# Side-chain edits in a minibinder against the ferredoxin-type protein NapF

A phenylalanine set between two cysteines is the most distinctive residue of this site on NapF, a ferredoxin-type protein from Alphaproteobacteria. The site is built from loops and also holds a tryptophan, several prolines and a scattering of acidic side chains. The starting design, a 65-residue minibinder, faced it mainly with its third helix. All structures and binding effects described here were computed, and none was measured.

Target sequence: MSSAPKLTSRRAFFSGLRGLPADAGETHTPNIIRPPWSWGFEDHCTACGDCIPACPENIIKAGPDGHPEIDFAKGECTFCDACADACNEPVFDRSAPAPWHLDVSVSSKCFAENGVYCRSCGDVCPESAIRIIPQLGGRARVLIGDDLCTGCGACFSACPVDAISIKPATEIAHG

Starting binder sequence: GNYEYYFSNPEQEEKFEEFYEAIESNDLERAEKVFEEFREKYRGYEPMLHMKYDLVRFKRKYKRQ

Computed backbone of the complex, before any changes:
Amino acid sequence: MSSAPKLTSRRAFFSGLRGLPADAGETHTPNIIRPPWSWGFEDHCTACGDCIPACPENIIKAGPDGHPEIDFAKGECTFCDACADACNEPVFDRSAPAPWHLDVSVSSKCFAENGVYCRSCGDVCPESAIRIIPQLGGRARVLIGDDLCTGCGACFSACPVDAISIKPATEIAHG
Amino acid sequence: GNYEYYFSNPEQEEKFEEFYEAIESNDLERAEKVFEEFREKYRGYEPMLHMKYDLVRFKRKYKRQ
């Protein structure tokens, strides 16, 4: 029998999803982005720096305290797992559904939203997550589909006017 | 990663299994098609998030071949 292994499926808990915005463990916000799937960062990162040279896209840098930070000005994340492979601590949880929770947004500097033809971010998006929708007055609205966007950062350096902002998602108020 | 999900809808379970069979068979076109069909019906559902990032990783490896 040469059939592929079957996956057993079960319903996920609404509040138990790993990869959702964390609570008190996000003390390093507001704008610091940690490597993908580094959900154990707060409890386990030793600032050893091994993940930095491991990134083939060279997007991981040492922050002021030696801890890793993502710098999308240097390139994009390809989700290759090299940073996780280099880490000797239980920082990375590759079983989590999402690598991070990032808000990707477009500021008022956007050419397309000011009536200047531009599709740079849409053209580079590997997931086709960015829609540029004509509006009245020759303007366009740039929408980023959260269900498609991975937070890879490809759009960040493609923008000619630095209109793209990528930050950790703002926590919803705790009940 | 390896996840265990219980689907109340047999169609969802079949699509989930078909997606991972396509990846195992190194069939990008089928994996993308199945993911798109699953996503259109089941946006924001946790298995879709796992499929999304597994597809992203598969696409990266596929393009390097």

Each round applied a set of edits to the best binder so far, called the working design, and was compared with it. Edited residues always belong to the binder.

## Round 1

The first edits were Tyr6→Asp/Glu24→Val/Lys52→Val/Arg64→Asn. Lys52, in helix 3, hydrogen-bonded to the backbone of target Asp147 and Cys149 and lay against Leu148 and Thr150. Tyr6 grazed target residues 9 to 11, Arg64 brushed target Thr78, and Glu24 had no stable partner.

The set was predicted to weaken binding and was dropped. No reliable bound arrangement emerged. Valine cannot make lysine's side-chain hydrogen bonds, a plausible cause, although the edits were not separated.

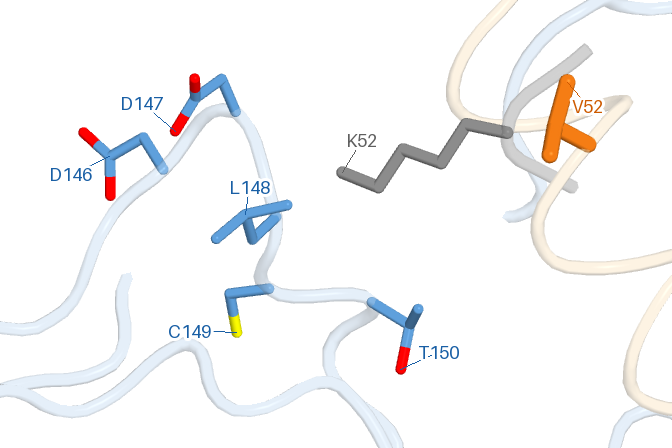
Lys52→Val, overlaid on the earlier pose near target Asp147 and Cys149, with the old side chain gray, the new one orange and target residues blue. Throughout, dashed lines are the polar contacts of just the one model drawn; only those that persist from model to model count as bonds in the text.

## Round 2

Arg39→Ile/Leu49→Met/Tyr53→Val/Val56→Met altered four contacting residues. Arg39, in helix 2, formed a salt bridge with target Asp147. In helix 3, Leu49 touched target Pro97, Val56 touched target Phe79, and Tyr53 nestled among the target's Trp37, Phe79, Ala98, Pro99 and Thr150.

These edits seemed to diminish computed affinity and were not kept. The binder's placement became uncertain, perhaps because a charge pair was lost and valine could not fill the space of an aromatic ring.

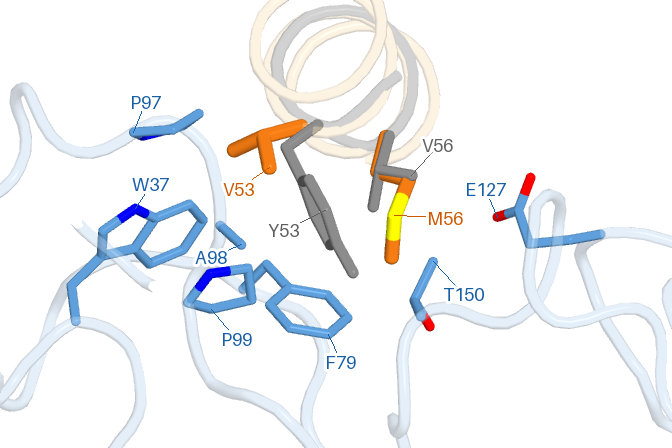
Tyr53→Val/Val56→Met, overlaid on the earlier pose near target Trp37, Phe79 and Pro99.

## Round 3

In Phe16→Leu/Arg57→Leu, the old phenylalanine, in helix 1, rested on target Leu7, and the arginine, in helix 3, lay against target Trp37 and Phe79.

The variant underperformed the working design in predicted binding and was discarded. It had no dependable pose. Either leucine may have covered less of the target than the residue it replaced.

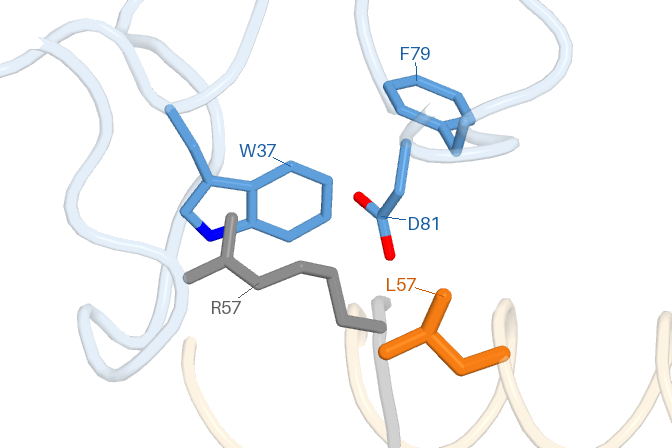
Arg57→Leu beside target Trp37, Phe79 and Asp81.

## Round 4

Glu4→Asn/Glu17→Lys changed a loop residue with no steady contact and a helix 1 residue that only skimmed target Leu7.

The pair had essentially no effect on predicted binding, and the working design stayed. The pose shifted, but neither new side chain engaged the target, consistent with both positions being peripheral.

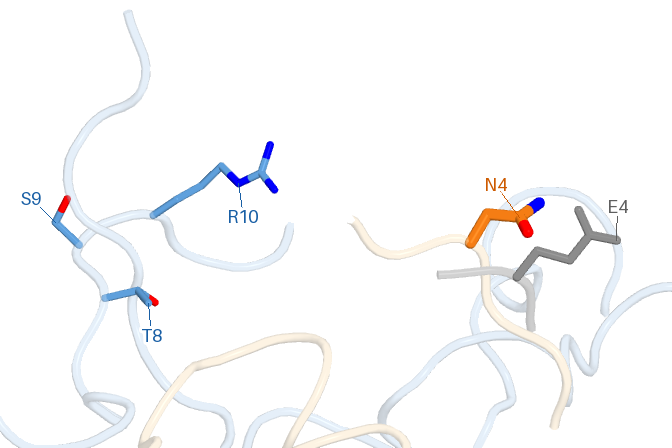
Glu4→Asn with target Thr8, Ser9 and Arg10.

## Round 5

Glu21→His/Lys52→Phe combined a non-contacting position in helix 1 with the lysine bonded to the backbone of target Asp147 and Cys149.

Modelled affinity appeared to fall, and the edits were dropped. No convincing complex formed. Lys52→Phe was the likelier cause, since a phenyl ring offers backbone carbonyls no hydrogen-bond donor.

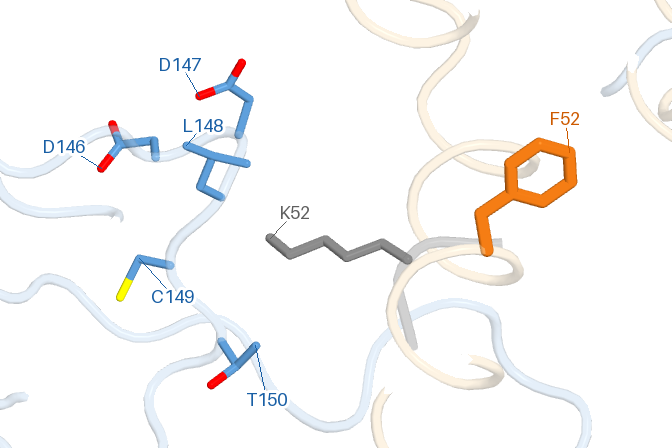
Lys52→Phe, overlaid on the earlier pose beside target residues Asp146 to Thr150.

## Round 6

Tyr6→Glu/Val56→Ala replaced the loop tyrosine that grazed target Ser9, Arg10 and Arg11, along with the valine resting on target Phe79.

This binder outperformed the working design in predicted binding by a wide margin and replaced it. Glu6 made no lasting contact, while Ala56 still touched Phe79. The pose shifted: binder Arg57 left target Trp37 and hydrogen-bonded to the Phe79 backbone, and binder Lys59 gained a bond to the backbone of target Pro126. The smaller alanine may have let helix 3 settle closer, though a contribution from position 6 could not be excluded.

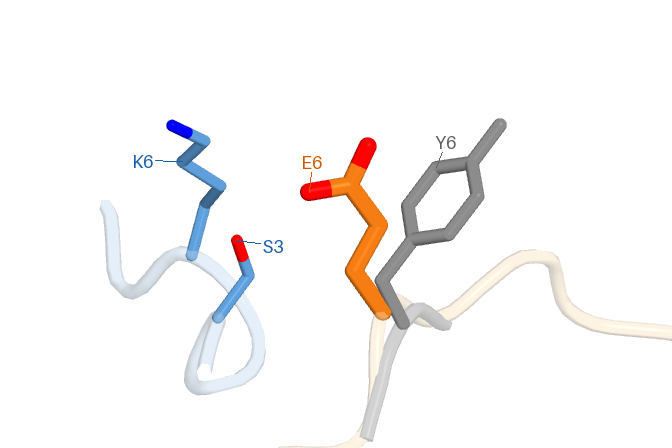
Tyr6→Glu near target Ser3 and Lys6, with the old binder overlaid on the new pose.

## Round 7

Lys52→Ile/Arg60→Tyr involved two basic residues of helix 3. Lys52 retained its backbone bonds, while Arg60 formed salt bridges with target Glu76 and Glu127 and touched Thr78, Pro126 and Cys152.

The edits sharply weakened predicted binding and were rejected. The binder could not be placed reliably. Two positive charges had been removed opposite an acidic surface, and either loss could have mattered.

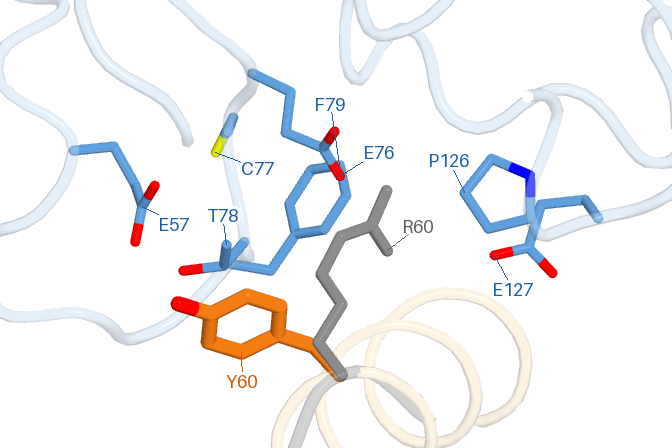
Arg60→Tyr, overlaid on the earlier pose near target Glu76, Thr78 and Glu127.

## Round 8

Glu6→Tyr/Ser8→Glu/Glu36→Lys/Ala56→Val reversed both round 6 edits and added two others. Of the old residues, only Ala56 steadily touched the target, at Phe79.

Computed affinity seemed to drop steeply, so the set was not kept. Val56 still met Phe79, but the pose shifted, restoring the starting contacts of binder Tyr3 with target Ser95 and binder Arg57 with target Trp37. This supported the idea that extra bulk at 56 changes how the helix sits, although position 6 had again changed with it.

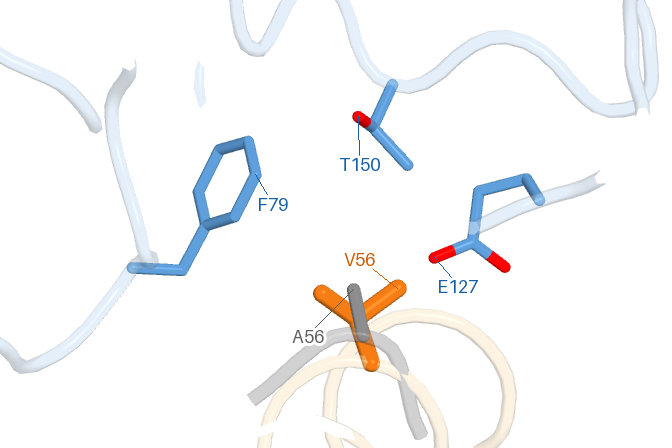
Ala56→Val with target Phe79, Glu127 and Thr150.

## Round 9

Next came Ser8→Pro/Arg57→Leu/Lys63→Ala/Arg64→Pro. Arg57 lay on target Phe79, bonded to its backbone and paired with Asp81. Lys63 and Arg64 lightly touched target Pro126 and Glu57, respectively, and Ser8 had no partner.

The variant fell far short of the working design in predicted binding and was discarded. Leu57 packed only against target Cys80, and the other new residues made no steady contact. Losing the arginine's polar bonds probably hurt, and proline may also have disturbed the helix end.

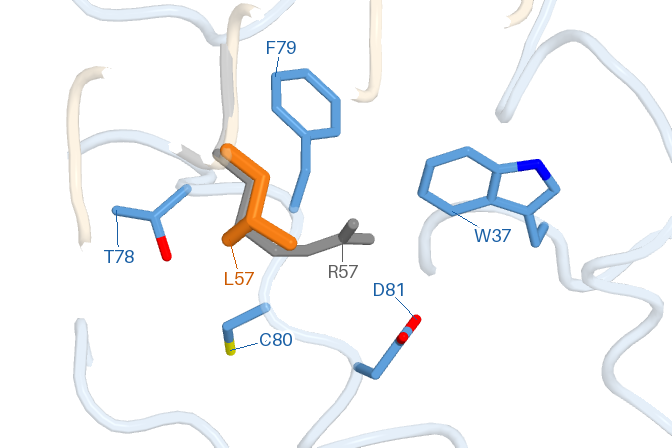
Arg57→Leu beside target Phe79, Cys80 and Asp81.

## Round 10

Arg39→Glu/Arg57→Tyr replaced the salt-bridge partners of target Asp147 and Asp81, respectively.

The pair was predicted to weaken binding greatly and was dropped. No trustworthy pose remained. Glutamate would be expected to repel Asp147, and tyrosine cannot balance the charge of Asp81.

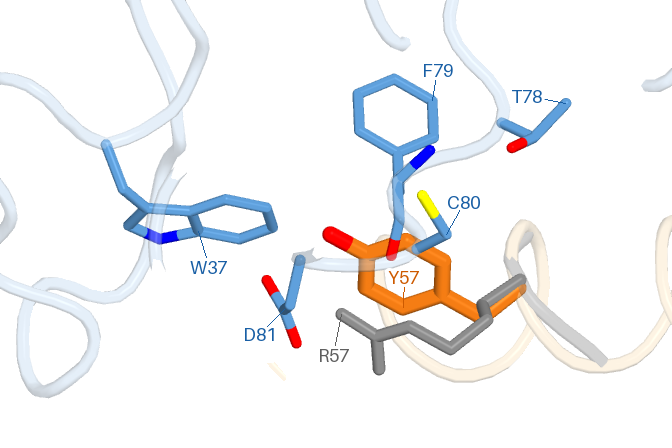
Arg57→Tyr, overlaid on the earlier pose near target Phe79 and Asp81.

## Round 11

In Glu46→Arg/Arg57→Gln, the glutamate, early in helix 3, rested on target Pro97, and the arginine held target Phe79 and Asp81.

These edits appeared to cut modelled affinity severely and were not adopted. The bound position was unresolved. Glutamine can donate hydrogen bonds but is shorter and neutral, suggesting that polarity alone was insufficient at 57, though Arg46 may have shared the blame.

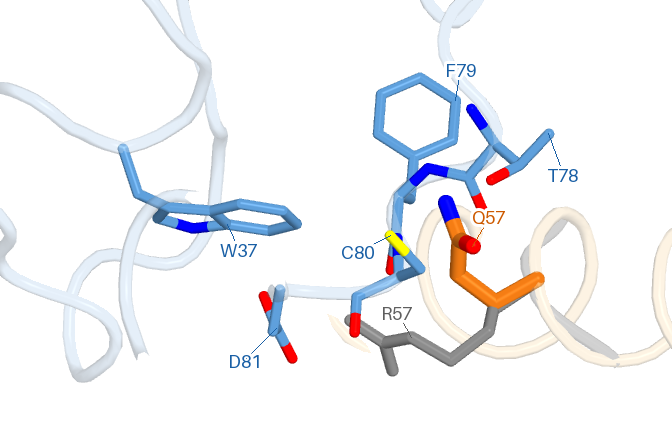
Arg57→Gln, overlaid on the earlier pose near target Trp37, Phe79 and Asp81.

## Round 12

Arg39→Trp/Tyr53→Gln changed the arginine paired with target Asp147 and the tyrosine lodged among target Trp37, Phe79, Ala98 and Pro99. That tyrosine now also bonded to the backbone of target Thr150.

This binder trailed the working design badly in predicted binding and was set aside. It found no well-defined pose. As in round 2, a salt bridge and a well-packed ring were removed together, so their shares could not be distinguished.

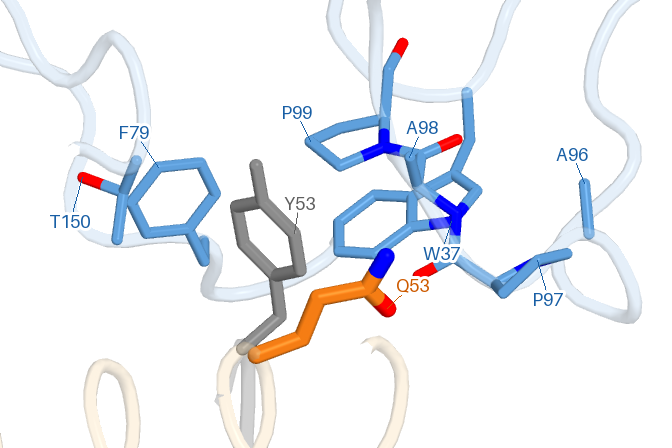
Tyr53→Gln, overlaid on the earlier pose among target Trp37, Phe79, Pro99 and Thr150.

## Round 13

Glu46→Met/Arg57→Glu revisited the residue on target Pro97 and the arginine at target Phe79 and Asp81.

Predicted binding weakened greatly, and the edits were dropped. No credible placement was obtained. An acid facing Asp81 probably turned attraction into repulsion, while the effect of Met46 remained unknown.

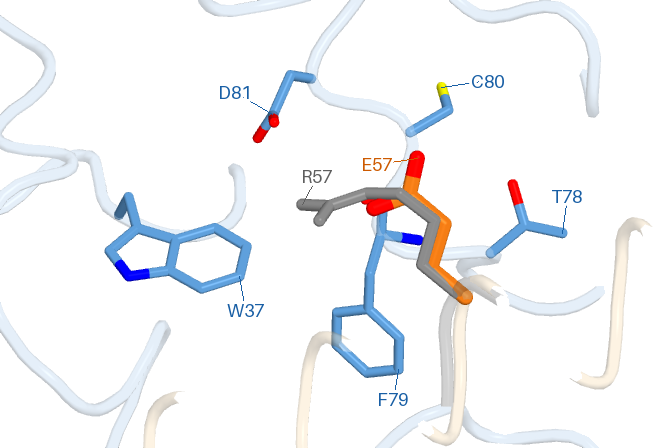
Arg57→Glu, overlaid on the earlier pose near target Phe79 and Asp81.

## Round 14

Leu49→Ile/His50→Arg altered two neighbors in helix 3, both lying against target Pro97.

The pair seemed to enhance computed affinity and was carried forward. Both new residues kept the Pro97 contact, while Ile49 added target Ala98 and Arg50 hydrogen-bonded to the backbone of target Ser95. Branching may have improved the fit at 49, and arginine's length probably brought a donor within reach of the loop, but neither edit was tested alone.

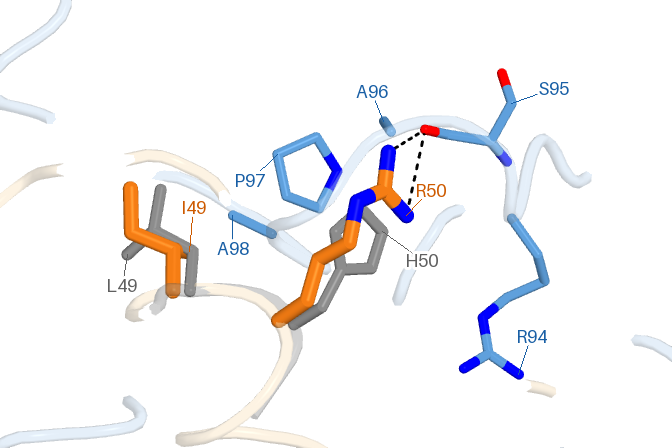
Leu49→Ile/His50→Arg against the target loop from Arg94 to Ala98.

## Round 15

Arg43→Gln/Arg50→Met/Lys52→Leu/Arg57→Met replaced four basic residues. Arg43, in a loop, paired with target Asp147. The other three bonded to the target backbone: Arg50 at Ser95, Lys52 at Asp147 and Cys149, and Arg57 at Phe79. Arg57 also paired with target Asp81, though it lay near the like-charged target Arg94.

The variant performed far below the working design in predicted binding and was rejected. Its pose was indeterminate. Any relief of repulsion from Arg94 was presumably outweighed by lost polar bonds, which methionine and leucine cannot supply.

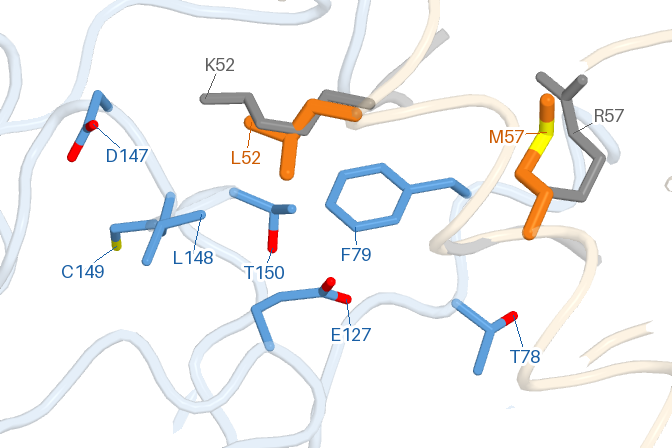
Lys52→Leu/Arg57→Met near target Phe79, Asp147 and Cys149.

## Round 16

Glu4→Asn/Lys15→Leu/Tyr45→Ser/Met48→Tyr changed two loop positions, one in helix 1 and one in helix 3. None had a steady target contact.

The set improved predicted binding and entered the working design. Tyr48 packed on target Asp147 and hydrogen-bonded to both its side chain and its backbone, while binder Arg50 gained a bond to the backbone of target Ala96. As the only new residue to engage the target, Tyr48 was the likeliest contributor, though indirect effects of the others remained possible.

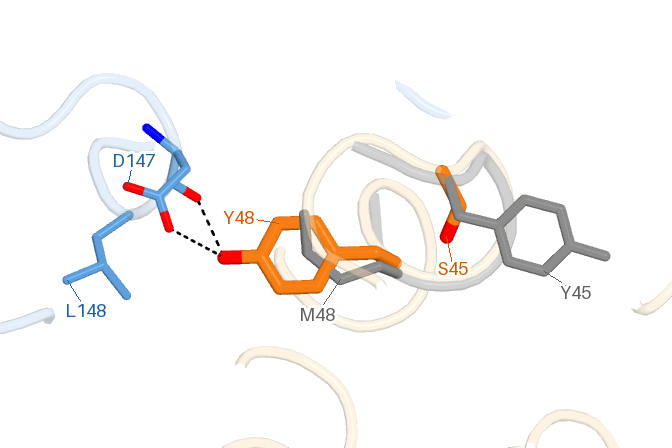
Met48→Tyr/Tyr45→Ser with target Asp147 and Leu148.

## Round 17

Pro10→Ala/Ser25→Ala changed two helix 1 residues that lacked stable contact with the target.

The edits seemed to leave modelled affinity intact and were not retained. Neither alanine engaged the target, which probably explained the lack of effect.

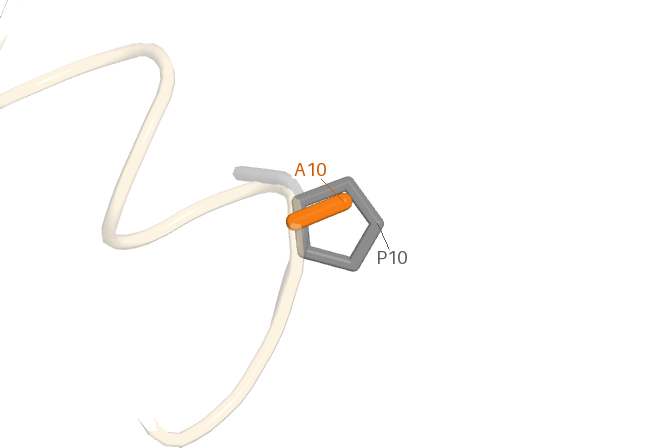
Pro10→Ala, with no target residue near enough to be drawn.

## Round 18

Arg50→Ala/Lys52→Phe/Lys59→Tyr/Arg60→Thr replaced four backbone-binding residues of helix 3. On the target, Arg50 bonded to Arg94, Ser95 and Ala96, Lys52 to Asp147 and Cys149, Lys59 to Pro126, and Arg60 to Cys77. The last two also formed salt bridges with target Glu127 and Glu76, respectively.

This binder ranked far below the working design in predicted binding and was discarded. No reliable complex was found, probably because charges and hydrogen bonds were stripped from much of the helix at once.

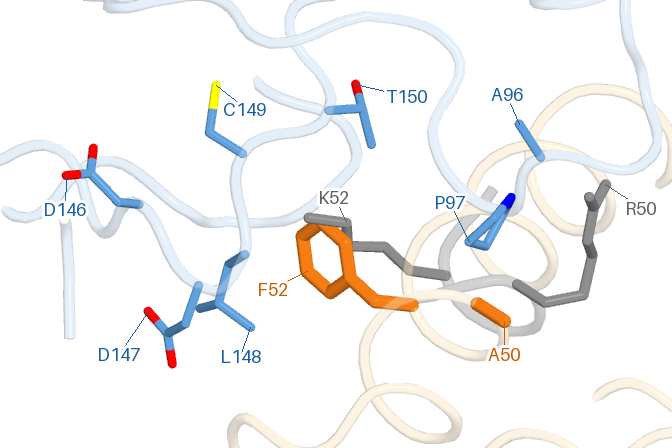
Arg50→Ala/Lys52→Phe near target Ala96, Pro97, Asp147 and Cys149.

## The final design

The best binder was that of round 16, carrying Glu4→Asn/Tyr6→Glu/Lys15→Leu/Tyr45→Ser/Met48→Tyr/Leu49→Ile/His50→Arg/Val56→Ala. It was predicted to bind far better than the starting design, and its interface was modelled with confidence.

Final binder sequence: GNYNYEFSNPEQEELFEEFYEAIESNDLERAEKVFEEFREKYRGSEPYIRMKYDLARFKRKYKRQ

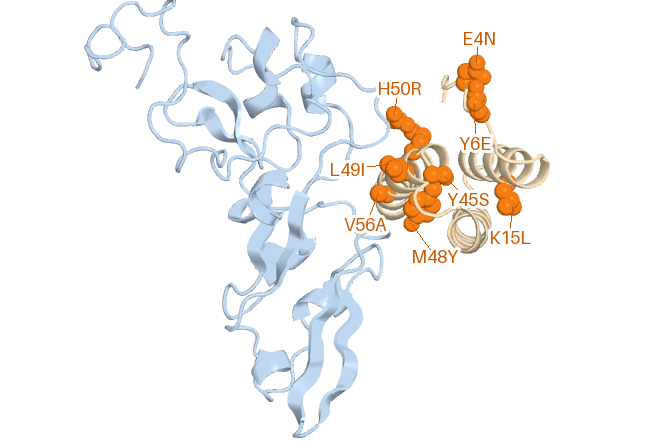
The whole final complex, with the target pale blue, the binder pale orange and side chains that differ from the start as orange spheres.

## What the target wants from a binder

The predictions favored a helix with a nonpolar center flanked by long, basic side chains. At the center, they favored aromatic Tyr53 among target Trp37, Phe79 and Pro99, and small Ala56 against target Phe79. Binder Glu46 and Ile49 covered target Pro97.

Around this center, the preferred side chains matched the target's acids and loop backbones. Binder Arg39, Arg43, Tyr48 and Lys52 converged on target Asp147, and binder Arg50 followed the target backbone from Arg94 to Ala96. Binder Arg57, Lys59, Arg60 and Arg64 paired with target Asp81, Glu127, Glu76 and Glu57, respectively.

The predictions disfavored hydrophobic replacements for Lys52, every tested substitute for Arg57, loss of Arg39, Tyr53 or Arg60, and probably extra bulk at 56. Because edits always came in groups, these preferences were inferred, most firmly at 52 and 57, where every variant with a replacement fared worse.